# A minibinder against a Nocardioidaceae acetyltransferase domain protein

The target is a maltose/galactoside acetyltransferase domain-containing protein from Nocardioidaceae, possibly just one domain of it. The site is built largely from loops and strands, with some helical residues contributing.

Target sequence: MLAGEPYALDRDLTTRADRAADLAATHAATPASARDTRRSLLEDLLGQVGTDVEVRGPLRVGLGEQLRLGDRVEVAGGLVVEDAAPVSVGDDVRIGHDVRLLTVTLPLDAGQRRDGWRVARPVTIGPDVWLGDGVTVLPGVTVGAGTVVGAGSVVTRDLPAGVLAVGNPAAVIRQLVAE

Starting binder, 94 residues: DDFFDDFDDDDEDDEDARRRLREHDRDFRDDLRRRGFDEDEVRENLRGLRKYVAREGKDVRDAEKFYRGMVRSYMARGPGHIIRDDGTILFKPR

The two are predicted to dock like this:
């Protein structure tokens, strides 16, 4: 029965969201010295957690399953991830305090907006990227490998690899590697 | 053209992941049908998701988890109208 099946999925959503929120809250409350416990909580919450990952709390995610962290990722605390679309963080990425990785936006078509449609677009953070404190990455953005984003910047469009970008909107101000 | 066979099969864990990937794909198709999408819409959504996962997945284990996460998120937020091969989801929240 089609009506029963969609209803069952809706109930599962509430349970899954509550579970994710509880896991995130438990992770944030877990002592820093309890490294194995903190890692186990991340593995239960997130879609992928690479080797040697360090995430300081608090961490806020939706359901958590679409956030994937590569190897040796470091997060200073206060990370917010809207994982309505995939959010991939490459190996050796450093994320400062209070960074936001956003995937949800509104469609540009007014009719779709009036009808309640939403858009989710993935965010990709390449390997060796450094996101400074308070950086916001908007839906659909890819930050190229090795790029440094200055504190407080808002990344509204893709950034090439190997640059320093700052501002709102973030703009490239320097190449980091000479050709 | 066979999405399920595009990944290397290096050991039994890879074969298990491929089996689960097929299960996720079947479950997604059945969920779309249950929600009332017509066959063209079902096909379009499957095509978009498969292409995105094939492009972004490093291996079959990664692809399985990636596919699962996207499907669970999709089903949790209501079915999108289209899953594009760049991972964009158009959806209508409740």
């Amino acid at each position: 029965m089609l009506a029963g099946e969609p209803y069952a999925l809706d109930r599962d959503l509430t349970t899954r969201a509550d579970r994710a929120a509880d896991l995130a809250a438990t992770h944030a409350a877990t002592p820093a010295s309890a490294r194995d416990t903190r890692r186990s909580l991340l593995e239960d919450l997130l879609g992928q957690v690479g080797t040697d990952v360090e995430v300081r709390g608090p961490l806020r995610v939706g359901l958590g399953e679409q956030l994937r962290l590569g190897d040796r990722v470091e997060v200073a605390g206060g990370l917010v991830v809207e994982d309505a679309a995939p959010v991939s963080v490459g190996d050796d990425v450093r994320i400062g305090h209070d960074v936001r990785l956003l995937t949800v936006t509104l469609p540009l078509d007014a009719g779709q907006r009036r009808d309640g449609w939403r858009v989710a677009r993935p965010v990709t953070i390449g390997p060796d990227v450094w996101l400074g404190d308070g950086v916001t990455v908007l839906p659909g953005v890819t930050v190229g490998a090795g790029t440094v984003v200055g504190a407080g910047s808002v990344v509204t469009r893709d950034l090439p690899a190997g640059v320093l970008a700052v501002g709102n909107p973030a703009a490239v101000i320097r190449q980091l590697v000479a050709e | 053209d066979d999405f399920f066979d595009d990944f290397d099969d290096d050991d039994e864990d890879d074969e298990d992941a491929r089996r689960r990937l097929r299960e996720h794909d079947r479950d997604f198709r059945d969920d779309l049908r249950r929600r009332g999408f017509d066959e063209d819409e079902v096909r379009e959504n499957l095509r978009g998701l498969r292409k995105y996962v094939a492009r972004e997945g490093k291996d079959v284990r990664d692809a399985e988890k990636f596919y699962r996460g996207m499907v669970r998120s999709y089903m949790a937020r209501g079915p999108g109208h289209i899953i594009r091969d760049d991972g964009t989801i158009l959806f209508k929240p409740r």

All structures and shifts in binding here are computed, and none has been checked by measurement.

The binder's third helix lies against target Glu65, Gln66, Arg68 and Pro86. Its second strand pairs with a target strand, Ile89 and Phe91 making backbone hydrogen bonds to target Ala120 and Arg118. Each variant is built on the best design so far, called the reference.

## The first strand

The p.Gly80Arg variant's affinity is estimated to be higher than that of the starting binder. Gly80 only grazes target Trp117, whereas arginine packs against it, and binder Ile89 gains packing on target Ala120. A long cationic side chain suits an indole ring, which plausibly explains the gain. This variant becomes the reference.

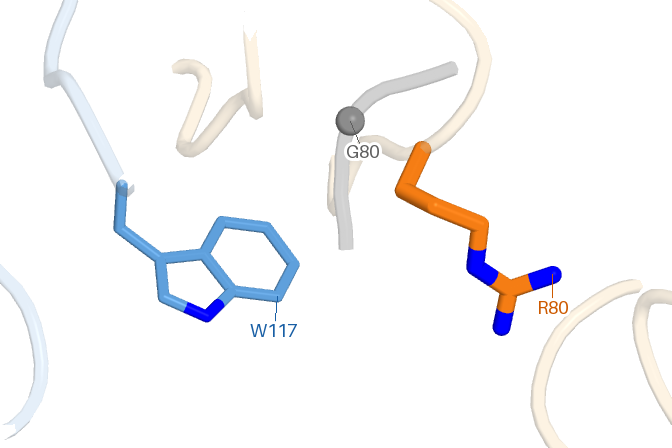
The p.Gly80Arg mutation beside target Trp117, with the old residue gray, the new one orange and the target blue. These views use one predicted model apiece and draw its polar contacts as dashes; a bond that most other predictions lack is treated as absent in the text.

## The third helix and the loop after it

Once p.Phe66Gly + p.Ser73Leu is introduced, predicted binding becomes far weaker. In the reference, Phe66 rests on target Arg68 and Pro86, while Ser73 hydrogen-bonds to target Gln66 and the Ala84 backbone. The variant cannot be placed reliably, so lost packing and crowding are only possible explanations.

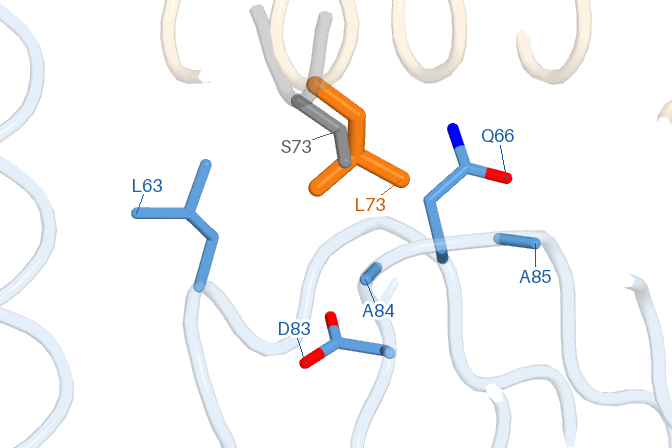
The p.Ser73Leu mutation with target Leu63, Gln66, Asp83, Ala84 and Ala85.

For p.Phe66Glu + p.Ala76Phe, the computed result is a loss of binding relative to the reference. A carboxylate replaces the ring that covers target Pro86, and a bulky ring replaces an alanine that brushes target Leu13 and Leu63. Again the bound arrangement is uncertain, and either mutation could be responsible.

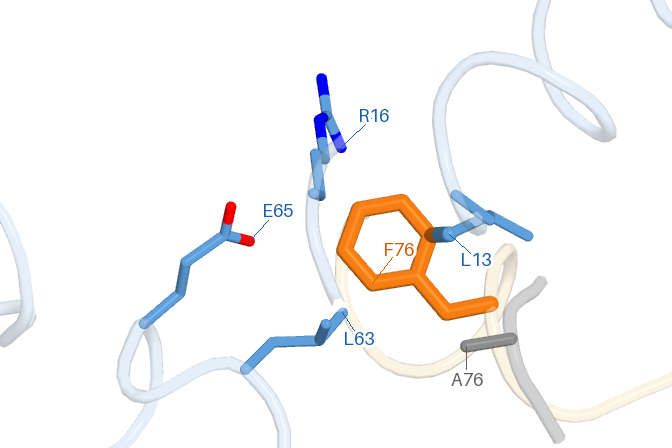
The p.Ala76Phe mutation with target Leu13, Arg16, Leu63 and Glu65.

The affinity of p.Val60Ala + p.Gly78Phe is estimated to be far higher than the reference's. Binder position 60 makes no lasting contact either way, and Phe78, unlike the glycine, just reaches target Ala84. Next door, binder Arg77 gains packing on target Leu63 and a salt bridge to target Asp83, although binder Ser73 loses its bond to the target Ala84 backbone. Replacing a flexible glycine may settle the loop and position Arg77, but neither mutation is tested alone. Both are carried forward.

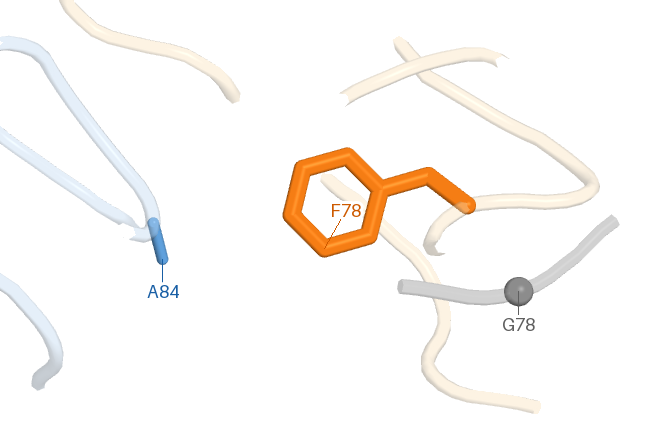
The p.Gly78Phe mutation beside target Ala84.

With p.Arg26Asp + p.Phe66Leu, the design is predicted to become a tighter binder. Position 26, in the binder's first helix, has no persistent contact before or after. Leu66 covers target Arg68 and Pro86 as phenylalanine does, so an aromatic ring seems unnecessary here. The contacts do not explain the gain. Both mutations join the reference.

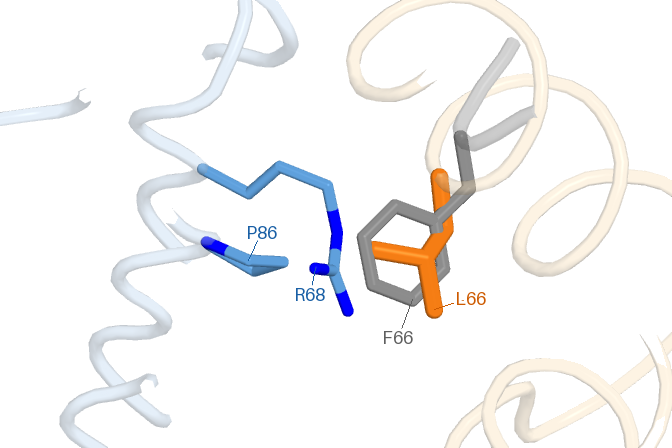
The p.Phe66Leu mutation with target Arg68 and Pro86.

## The helix face and the paired strand

Modelled binding for p.Tyr74Lys + p.Phe91Ile shows a large loss. Tyr74 leans on target Gln66, while lysine instead hydrogen-bonds to the target Ala84 backbone. Ile91 keeps the backbone bond and packing with target Arg118 but lacks phenylalanine's packing on target Val119 and Ala120. Binder Arg80 also leaves target Trp117. The new hydrogen bond apparently cannot repay the lost packing.

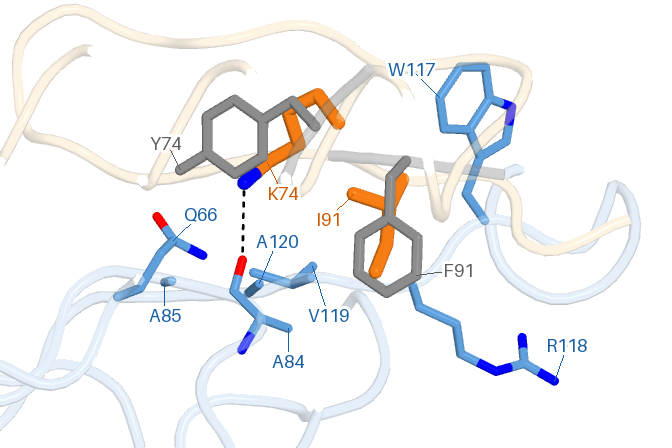
The p.Tyr74Lys + p.Phe91Ile mutations with target Gln66, Ala84, Arg118, Val119 and Ala120.

The p.Gly69Ala variant's affinity is estimated to be lower than the reference's. Gly69 skims target Glu65 and Gln66. Alanine packs against that glutamate, while binder Arg72 loses its packing there and binder Leu66 comes off target Pro86. A new contact between binder Arg35 and target Leu9 does not compensate. Alanine usually stabilizes a helix, but here even a methyl group may keep the helix from seating closely.

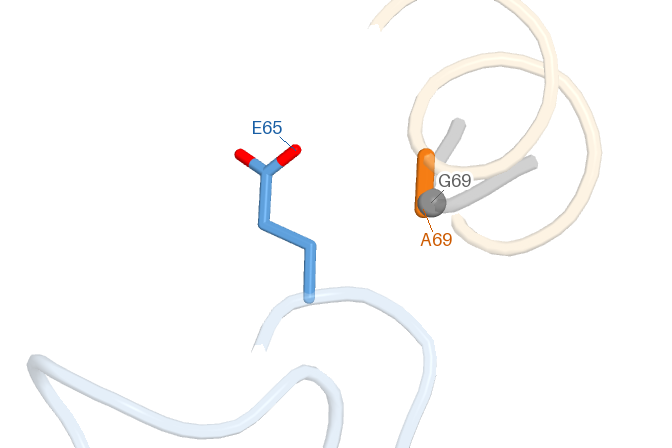
The p.Gly69Ala mutation beside target Glu65.

Once p.Met70Tyr is introduced, binding is expected to be far weaker. Tyrosine contacts target Pro86 as methionine does, but binder Leu66, a helical turn away, loses that proline. Probably the flexible methionine can share this small surface, whereas a rigid ring displaces its neighbour.

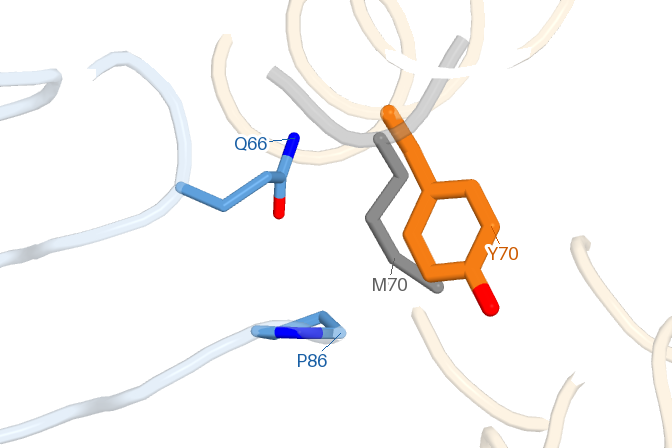
The p.Met70Tyr mutation with target Gln66 and Pro86.

For p.Ser73Leu + p.Arg94Asn, the predicted result is a large loss of binding. Leu73 touches target Leu63, Gln66 and Ala84 but cannot make serine's hydrogen bond to that glutamine. Asn94 gives up arginine's salt bridge to target Asp10 and its packing along target Leu9, Asp10 and Leu13. Binder Ile89 gains target Ala85, but binder Leu66 leaves target Arg68, and binder Arg72 loses its backbone hydrogen bond with target Arg16 and its packing on target Glu65. Both mutations could contribute.

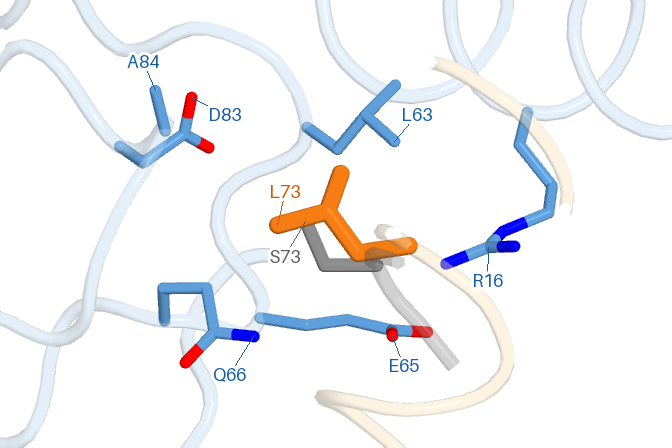
The p.Ser73Leu mutation with target Arg16, Leu63, Glu65, Gln66, Asp83 and Ala84.

The estimated affinity of p.Met70Leu + p.Phe78Ala is far below the reference's. Leu70 retains target Pro86, while Ala78 loses the light touch on target Ala84. Binder Arg72, Ser73 and Arg77 stop packing against target Glu65, Gln66 and Leu63, respectively. This fits a supporting role for Phe78, though a branched residue at 70 could also shift the helix.

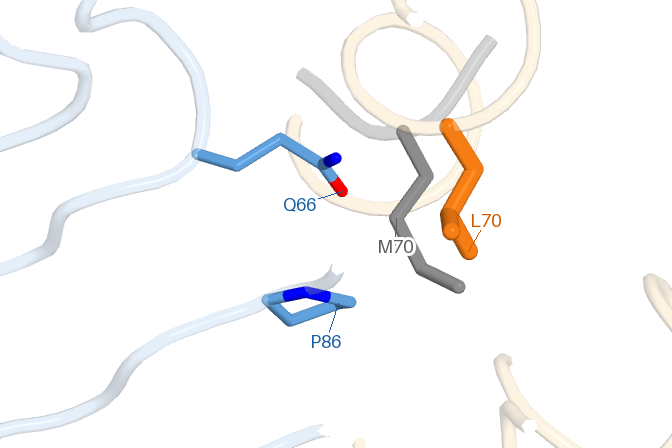
The p.Met70Leu mutation with target Gln66 and Pro86.

With p.Ser73Phe + p.Arg80Trp, the design becomes a far weaker binder in the prediction. Trp80 stays on target Trp117, without arginine's charge. Phe73 spreads over target Leu63, Gln66, Asp83 and Ala84 and forfeits serine's hydrogen bond. Binder Leu66 loses target Arg68 and Pro86, and binder Arg72 no longer packs against target Glu65. The resemblance to the Leu73 case suggests that bulk here levers the helix away.

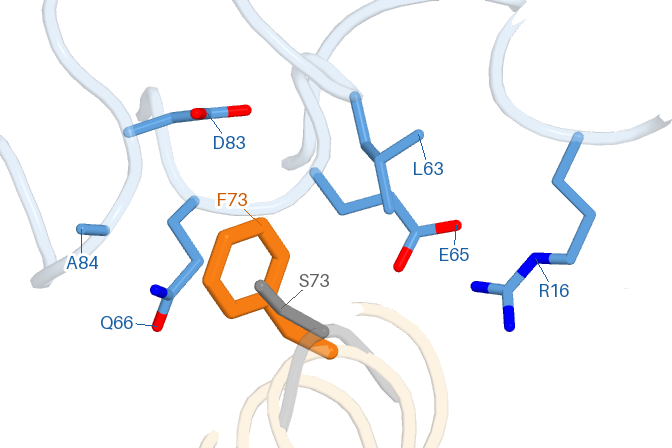
The p.Ser73Phe mutation with target Arg16, Leu63, Glu65, Gln66, Asp83 and Ala84.

## The helix end and the binder's tail

Computed binding for p.Arg77Ala + p.Phe91Trp shows a large loss. Ala77 merely brushes target Leu13, giving up the salt bridge to target Asp83 and the packing on target Leu63. Trp91 preserves phenylalanine's contacts, and binder Ile82 gains target Trp117. The missing arginine is the likelier cause, though tryptophan may carry its own cost.

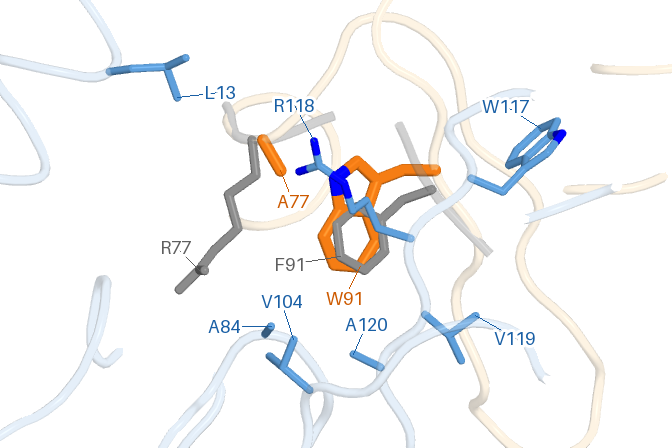
The p.Arg77Ala + p.Phe91Trp mutations with target Leu13, Ala84, Trp117, Arg118, Val119 and Ala120.

The p.Tyr52Met + p.Arg77Glu variant's affinity is estimated to be much lower than the reference's. In the binder's second helix, Met52 keeps tyrosine's contact with target Pro86 but loses target Pro122. Glu77 still reaches target Leu63, but the salt bridge is gone and its charge may repel target Asp83. New packing by binder Met70, Phe78 and Ile82 on target Gln66, Ala84 and Trp117, respectively, does not make up the difference.

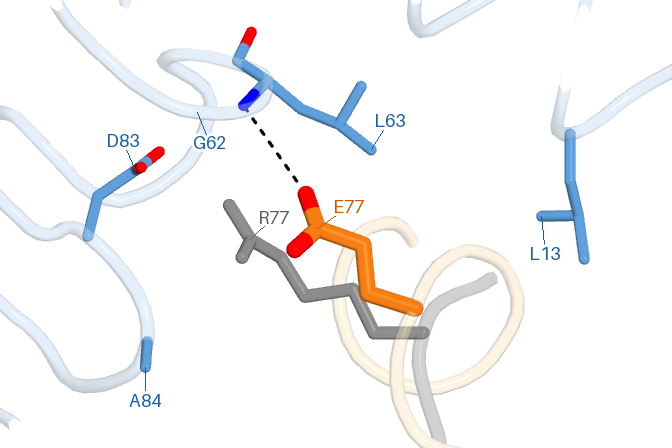
The p.Arg77Glu mutation with target Leu13, Gly62, Leu63, Asp83 and Ala84.

Once p.Phe78Leu + p.Arg94Val is introduced, modelled binding becomes far weaker. Leu78 loses the touch on target Ala84, and Val94 has none of arginine's hold on target Leu9, Asp10 and Leu13. Binder Arg77 also releases target Leu63 and Asp83, again suggesting that Phe78 helps position it, although the two mutations' effects cannot be separated.

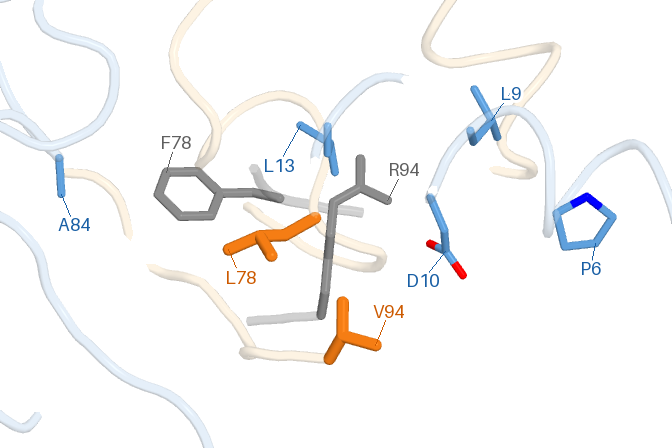
The p.Phe78Leu + p.Arg94Val mutations with target Pro6, Leu9, Asp10, Leu13 and Ala84.

For p.Arg34Thr + p.Tyr74Leu, the predicted result is a loss of binding. Thr34, in the binder's first helix, reaches target Ala3, where arginine has no stable contact. Leu74 gives up tyrosine's packing on target Gln66. Lysine also loses this contact, so the broad ring may be what fits against the glutamine.

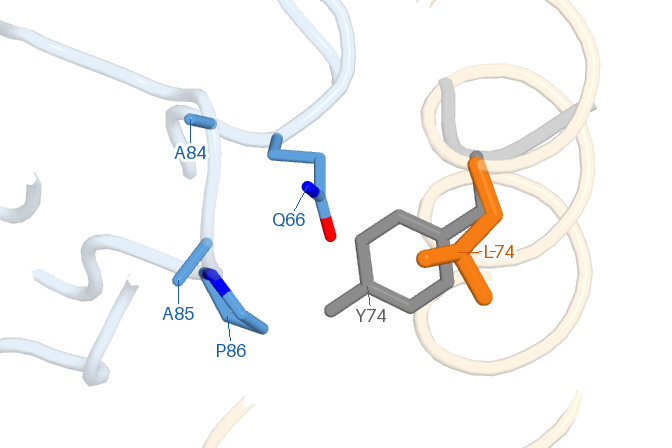
The p.Tyr74Leu mutation with target Gln66, Ala84, Ala85 and Pro86.

## The whole interface

The best design is p.Arg26Asp + p.Val60Ala + p.Phe66Leu + p.Gly78Phe + p.Gly80Arg. It is predicted to bind far better than the starting binder, and its interface is modelled with confidence.

Final binder: DDFFDDFDDDDEDDEDARRRLREHDDDFRDDLRRRGFDEDEVRENLRGLRKYVAREGKDARDAEKLYRGMVRSYMARFPRHIIRDDGTILFKPR

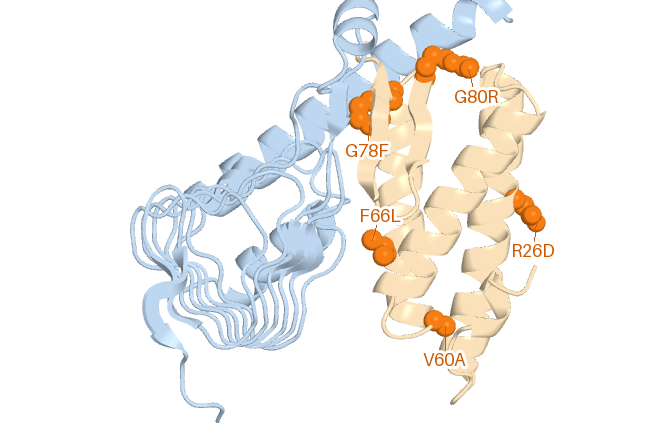
The final complex, with the target pale blue, the binder pale orange and side chains that differ from the start as orange spheres.

The predictions favor a closely seated helix alongside a paired strand. On the binder, Tyr52, Leu66 and a flexible Met70 share target Pro86, while positions 69 and 73 stay small, with Ser73 hydrogen-bonding to target Gln66 and Tyr74 packing against it. Binder Ile89 and Phe91 supply the backbone pairing, and the aromatic ring covers target Arg118 through Ala120. Arginines suit binder positions 77, 80 and 94, facing target Asp83, Trp117 and Asp10, and Phe78 appears to help indirectly.

The predictions disfavor added bulk at binder positions 69, 70 and 73, glycine or glutamate at 66, loss of the rings at 52, 74, 78 and 91, and removal of those arginines, though most of this evidence comes from paired mutations. On this surface, a new local contact seldom pays if it unseats the rest of the helix.